# Reading side chains at an antibody interface

The target is an RNA recognition motif domain-containing protein from Niveibacterium.

Target sequence: MSLWIANINPEATDDDIRELVRKYCGIEVPEIRREPGDGTRPAAQLIFPDVNNTVLQEFQKRLHGMFWKERTISVQIM

Starting antibody Fv, with VH and VL each numbered sequentially: VH: DVQLVESGGGLVQPGGSRKLSCAASGFTFSEYDMHWVRQAPEKGLEWVAYILDGANLKYYADTVKGRFTISRDNPKNTLFLQMTSLRSEDTAMYYCARDEYDEEYGAYFIDVWGAGTTVTVSS VL: DIQLTQSPASLAVSLGQRVTISCRASESRIYGSLNRLQWYQQKPGQPPKLLIYAISLLHSGVPARFSGSGSGTDFSLNIHPVEEDDIAMYFCQQIGLLHVTFGGGTKLEIK

Modelled complex:
Amino acid sequence: MSLWIANINPEATDDDIRELVRKYCGIEVPEIRREPGDGTRPAAQLIFPDVNNTVLQEFQKRLHGMFWKERTISVQIM
Amino acid sequence: DVQLVESGGGLVQPGGSRKLSCAASGFTFSEYDMHWVRQAPEKGLEWVAYILDGANLKYYADTVKGRFTISRDNPKNTLFLQMTSLRSEDTAMYYCARDEYDEEYGAYFIDVWGAGTTVTVSS
Amino acid sequence: DIQLTQSPASLAVSLGQRVTISCRASESRIYGSLNRLQWYQQKPGQPPKLLIYAISLLHSGVPARFSGSGSGTDFSLNIHPVEEDDIAMYFCQQIGLLHVTFGGGTKLEIK
């Protein structure tokens, strides 16, 4: 199971993303896959192998639409 | 000094309603997540509800879901608990509590508690 | 939902002795979830007071004679040496991914 986070600030690091997830979701994300695109609106896939859909829906609720690092991020379950 | 002061408790009949308030002072209220925790007489602590700093997400214990509503008024530094369909099992001291975050360890914990307000549900 | 079982329910010890209070979780947490386990002290007629957070981290102003430990499903609060001021109820608390849970409490008395 995974989350797709879009419209990430291009300067955000993996550590920044891990801290965001620690703070709002209470979990260390095991794997981050970056999707730079053309570099203007990067995205990332967050892989949670042991998390069920009910828990991922709560993570999505906590993160989606948040203003983070000067951008409004969007979050989808994949 | 950081303080939380609950009010609005009292005697209420089963099936009734009551709204608790918690006045916060000494810190930037809008930056902190908040809890309600209750304690029945001679019993342990029971978590009731949690609300994020922006008031957009709310979580409830199964025992109160559908009957209680947590809310906040950040400009007025006030936390609320609207209780409806009250039962004798809801008789307790209700504590307002502040959730603090330790960024280094990714940890949340309750660091400040109010003195509580008592709700008694009795015929 | 994770249940927390504390033991013993009560105990009485002499001043200066060591006390160990156990908190057991009913099931293992999801891999990677943070261990957000706290200990609180509650004296009669007072609200709870934070002692330990994140299993083993001492809250500011708490005496070093309090310590926390544990992993998996088993956690402990240790008090050594026990002082008269330690007469209280003690509660463990876990913040899970979806729910918050308290243990049933342990009453400490001085004999």

All structures and binding effects here, however plausible, are computed predictions rather than measurements.

## Trial 1

What happens with phenylalanine in place of VH Tyr108, tyrosine in place of VL Leu34 and glycine in place of VL Leu97?

Result: Computed binding falls sharply, and no reliable complex emerges. Tyr108 had hydrogen-bonded to the backbone of target Lys23, while Leu34 lay against target Arg22, Gly26 and Glu28, and Leu97 against Gly26 and Phe59. Losing a hydroxyl, enlarging one leucine and removing the other's side chain could each contribute.

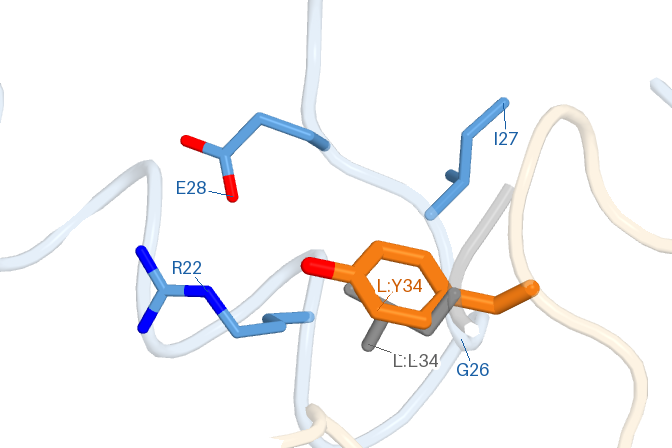
Tyrosine in place of VL Leu34 near target Arg22, Gly26, Ile27 and Glu28, with the old side chain gray, the new orange and target residues blue. Here and below, any dashes link polar atoms that lie close in one sampled model; a bond that most other predictions lack is treated as absent in the text.

## Trial 2

How does the design fare with lysine in place of VH Ala55, asparagine in place of VL Gly32 and tyrosine in place of VL Ser33?

Result: The prediction is essentially unchanged, so the parent sequence stays. Lys55 reaches target Arg62 and the backbone of His64, where alanine made no lasting contact. However, Asn32 loses glycine's backbone hydrogen bond to target Glu28, and Tyr33 only grazes the surface. Gains and losses may cancel.

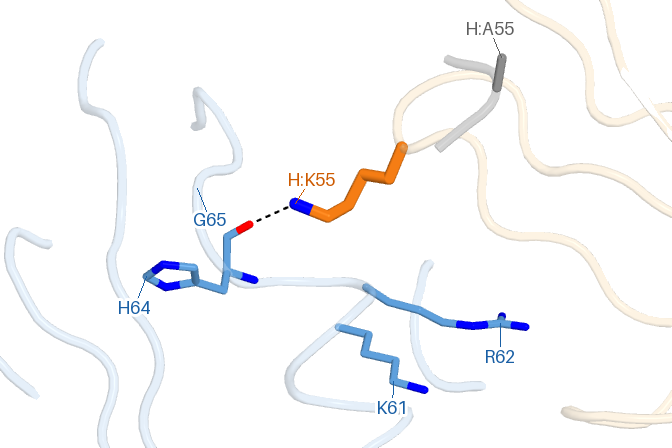
Lysine in place of VH Ala55 near target Lys61, Arg62 and His64, with the old binder overlaid on the new pose.

## Trial 3

What follows from phenylalanine in place of VH Tyr59, glutamate in place of VH Tyr101 and valine in place of VL Leu34?

Result: The calculation strongly disfavors the variant and finds no dependable pose. Phenylalanine lacks the hydroxyl suited to Tyr59's hydrogen bonds with target Glu58 and Arg62. Tyr101 had bonded to target Glu19, which a glutamate might repel, and valine shortens the reach of position 34.

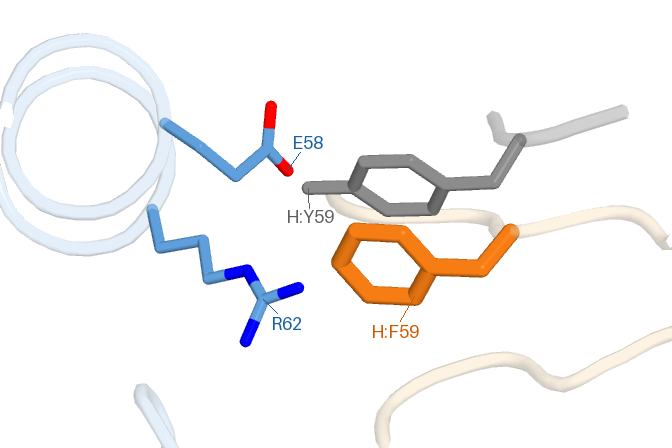
Phenylalanine in place of VH Tyr59 near target Glu58 and Arg62.

## Trial 4

What about proline in place of VH Tyr101 and phenylalanine in place of VL Leu34?

Result: This pair comes out far behind in the prediction, with its placement uncertain. Proline cannot reproduce tyrosine's hydrogen bond to target Glu19. Phenylalanine is hydrophobic like leucine, but its rigid ring may fit poorly where position 34 bonds, backbone to backbone, with target Gly26.

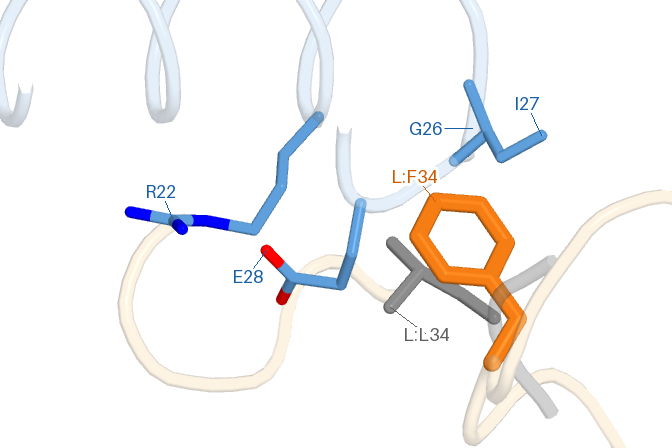
Phenylalanine in place of VL Leu34, overlaid on the earlier pose near target Arg22, Gly26, Ile27 and Glu28.

## Trial 5

Where do serine in place of VH Tyr101 and phenylalanine in place of VL Tyr31 lead?

Result: Computed binding goes down steeply, leaving no trustworthy pose. Serine keeps a hydroxyl but probably cannot both reach target Glu19 and cover Lys23. Phe31 retains the ring that rested against target Asp50, so suspicion leans toward position 101, though neither substitution is tested alone.

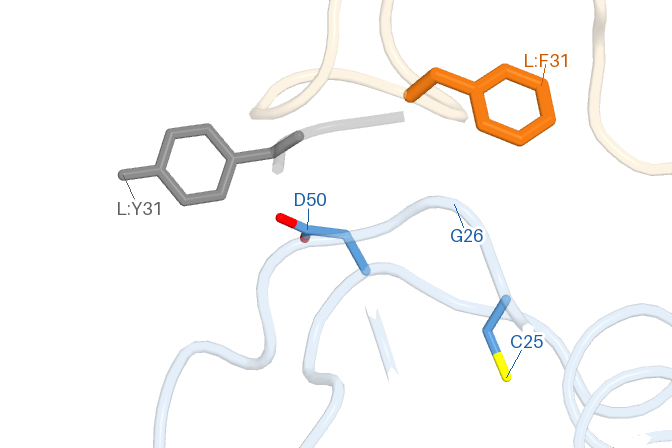
Phenylalanine in place of VL Tyr31, overlaid on the earlier pose near target Cys25, Gly26 and Asp50.

## Trial 6

What is the effect of histidine in place of both VL Tyr31 and VL Leu98?

Result: Computed binding holds about level, and the parent sequence is retained. His31 still rests on target Asp50. His98 gives up leucine's packing against target Val55 and Glu58, but VL Ile30 now meets Val55, perhaps compensating.

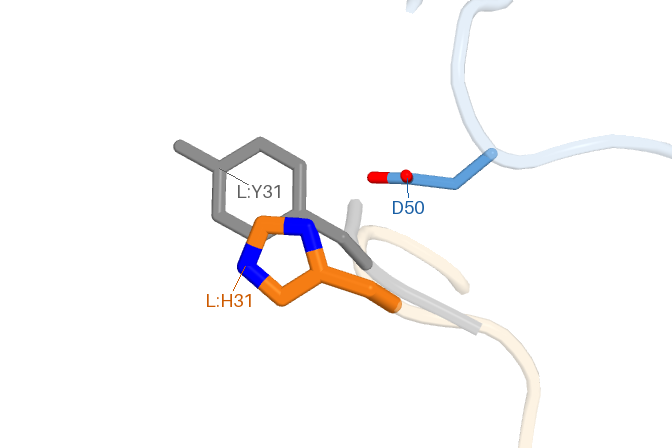
Histidine in place of VL Tyr31 beside target Asp50.

## Trial 7

How do histidine in place of VH Tyr108, asparagine in place of VL Gly32 and tyrosine in place of VL Arg36 compare with the parent sequence?

Result: They are disfavored by the calculation. His108 preserves tyrosine's contacts with target Lys23. The likelier costs are in VL, where Asn32 and Tyr36 lose the hydrogen bonds to the backbones of target Glu28 and Arg22, respectively.

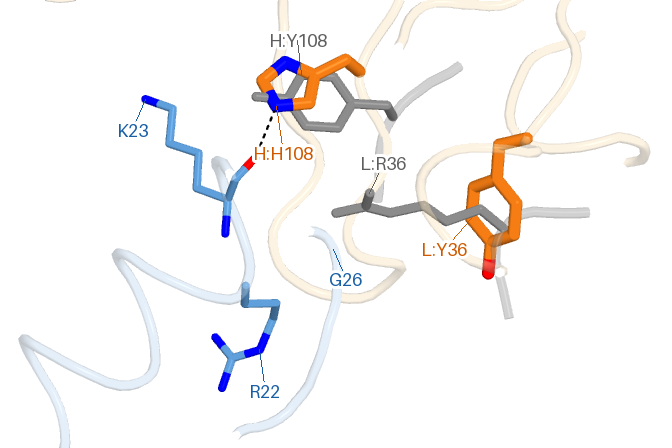
Histidine in place of VH Tyr108 and tyrosine in place of VL Arg36 near target Arg22, Lys23 and Gly26.

## Trial 8

What comes of glycine in place of VH Tyr59 and serine in place of VL Leu34?

Result: The variant lands far behind in the prediction, without a credible pose. Glycine offers no side chain to target Glu58 and Arg62, and serine supplies little of leucine's nonpolar surface. Larger and smaller replacements for Leu34 have now accompanied steep predicted losses, always alongside other substitutions.

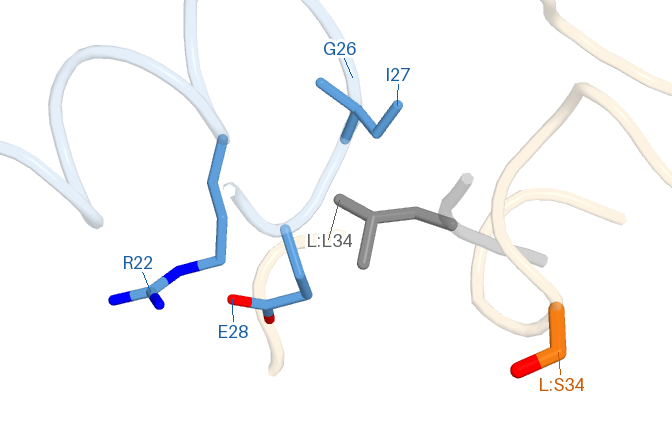
Serine in place of VL Leu34, overlaid on the earlier pose near target Arg22, Gly26, Ile27 and Glu28.

## Trial 9

What happens with lysine in place of VH Ala55, histidine in place of VH Tyr108 and tyrosine in place of VL Ser33?

Result: Computed binding goes up, and this becomes the parent sequence. Lys55 again reaches target Arg62 and His64, and His108 keeps the bond to the Lys23 backbone. Tyr33 now settles against hydrophobic target Ile27 and Phe59, where serine offered little contact. Retaining VL Gly32 may explain the contrast with trial 2, although position 108 also differs.

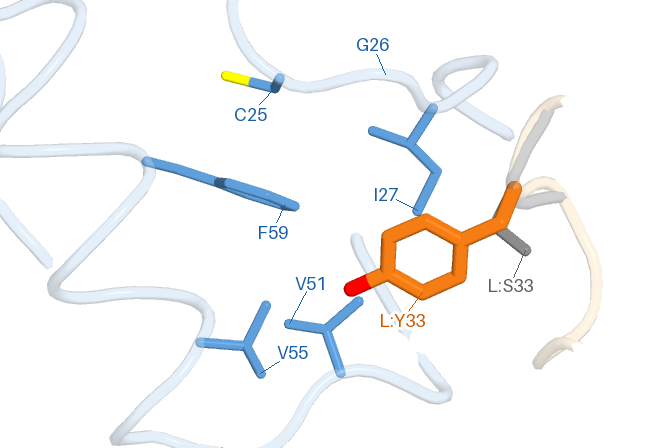
Tyrosine in place of VL Ser33 near target Gly26, Ile27, Val55 and Phe59.

## Trial 10

What do glutamine in place of VH Leu52 and proline in place of VL Leu98 do?

Result: The calculation disfavors them heavily. Gln52, like leucine, only brushes the target. Pro98 loses the packing against target Glu58, while neighboring VL Leu97 loses contact with Cys25 and Glu58, and VH Tyr50 its bond to Arg62. Proline's constrained backbone may distort CDR-L3.

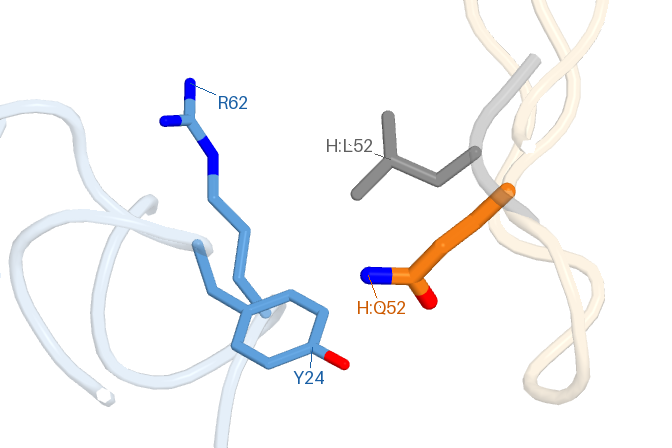
Glutamine in place of VH Leu52 near target Tyr24 and Arg62.

## Trial 11

How about methionine in place of VH Leu52 and valine in place of VH Gly54?

Result: The pair comes out ahead in the prediction and is carried forward. Both CDR-H2 positions, previously making little or no contact, now press against target Tyr24. Nonpolar side chains suit an aromatic ring, and this packing apparently outweighs losses elsewhere, including VH Tyr50's bond to target Arg62.

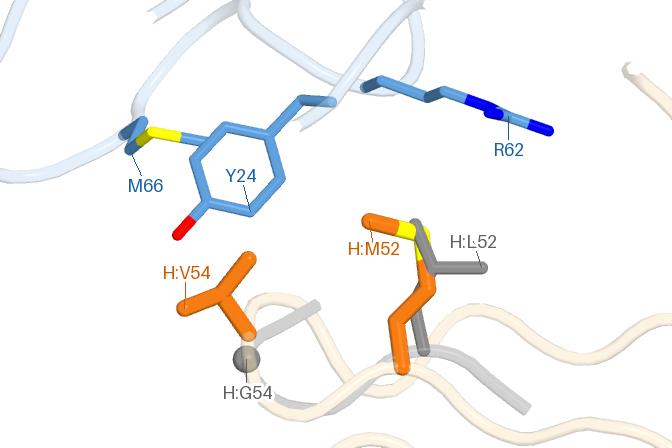
Methionine in place of VH Leu52 and valine in place of VH Gly54 near target Tyr24, Arg62 and Met66.

## Trial 12

What follows from lysine in place of VH Glu104, phenylalanine in place of VH Gly106 and asparagine in place of VL Gly32?

Result: Computed binding goes down. Position 104 stays clear of the target, and Phe106 gains packing against target Arg22. But Asn32 loses the bond to target Glu28, VL Leu34 its bond to Gly26, and VL Tyr33 its contact with Phe59, suggesting that CDR-L1 has shifted.

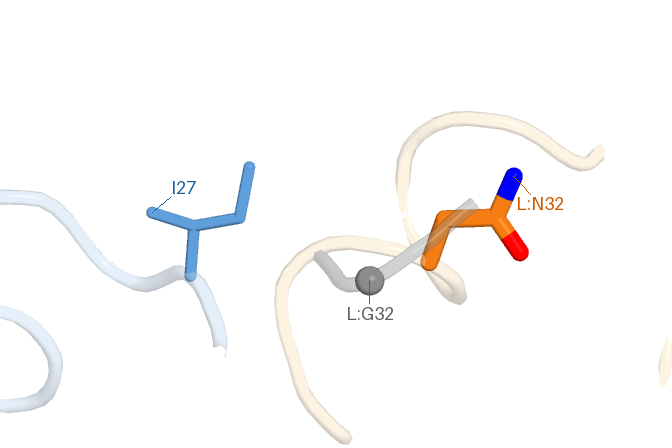
Asparagine in place of VL Gly32 near target Ile27.

## Trial 13

What is predicted for isoleucine in place of VH Asp53, threonine in place of VH Tyr101 and phenylalanine in place of VL Leu98?

Result: The variant comes out behind in the prediction. Phe98 still meets target Glu58, but Ile53 makes no lasting contact and VH Met52 leaves target Tyr24. Short Thr101 loses tyrosine's hydrogen bonds to target Glu19 and Lys23. A new salt bridge from VH Glu103 to Lys23 seems insufficient compensation.

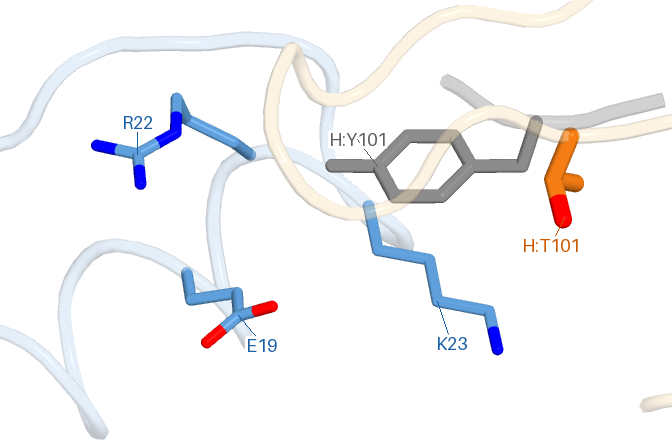
Threonine in place of VH Tyr101 near target Glu19, Arg22 and Lys23.

## Trial 14

What happens with just phenylalanine in place of VH Gly106 and asparagine in place of VL Gly32?

Result: The pair is disfavored by the calculation, so trial 12's decline does not require Lys104. Phe106 again meets target Arg22, while VH Glu103 loses its packing against Glu19. Every Asn32 variant loses the backbone bond to target Glu28, perhaps because that bond needs glycine's flexibility. Phe106 may still share responsibility.

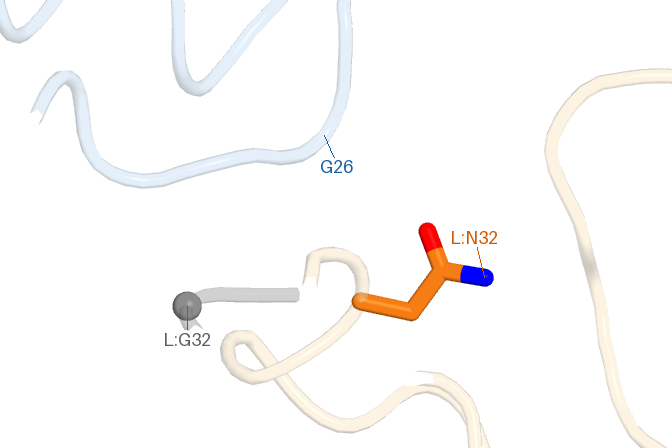
Asparagine in place of VL Gly32 near target Gly26, with the old binder overlaid on the new pose.

## Trial 15

How does the design respond to glutamate in place of VH Asp53 and serine in place of VL Ile30?

Result: The calculation favors the pair, and both are kept. One methylene longer than aspartate, Glu53 hydrogen-bonds to target Tyr24 and packs against it, while VH Val54 gains target Met66. Ser30 gives up isoleucine's contact with target Asp50. The added reach in VH is the likelier benefit, though it is not isolated.

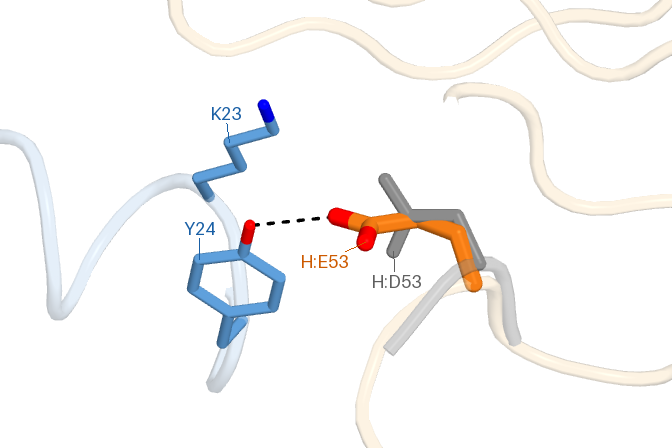
Glutamate in place of VH Asp53 near target Lys23 and Tyr24.

## What the target wants from a binder

The best design combines trials 9, 11 and 15, and comes out far ahead of the start in the prediction, with a confidently modelled interface.

Final sequence: VH: DVQLVESGGGLVQPGGSRKLSCAASGFTFSEYDMHWVRQAPEKGLEWVAYIMEVKNLKYYADTVKGRFTISRDNPKNTLFLQMTSLRSEDTAMYYCARDEYDEEYGAHFIDVWGAGTTVTVSS VL: DIQLTQSPASLAVSLGQRVTISCRASESRSYGYLNRLQWYQQKPGQPPKLLIYAISLLHSGVPARFSGSGSGTDFSLNIHPVEEDDIAMYFCQQIGLLHVTFGGGTKLEIK

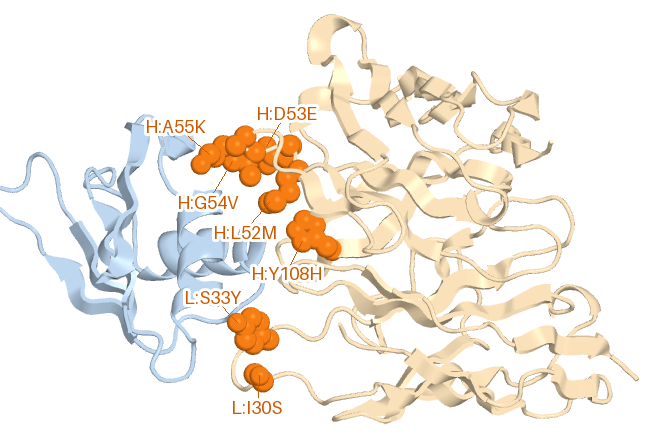
The final complex, with the target pale blue, the binder pale orange and side chains that differ from the start as orange spheres.

Along the target helix bearing Glu19 and Lys23, the predictions favor long side chains that can donate hydrogen bonds: VH Tyr101, VL Arg36, and histidine or tyrosine at VH 108. Target Tyr24 suits nonpolar VH Val54 together with the polar reach of VH Glu53.

Around target Glu58, Lys61 and Arg62, they favor hydrogen bonds from VH Tyr59 and Lys55, supported by nonpolar packing from VH Met52 and Leu57 and VL Leu97 and Leu98. At the target's Gly26 to Glu28 loop, they favor backbone pairing through VL Gly32 and Leu34, with aromatic VL Tyr33 covering Ile27 and Phe59.

The predictions argue against shortening VH Tyr101, removing the hydroxyl of VH Tyr59, replacing VL Gly32 or Leu34, and putting proline at VL 98. Since substitutions always came in groups, these preferences remain inferences from shared outcomes and modelled contacts.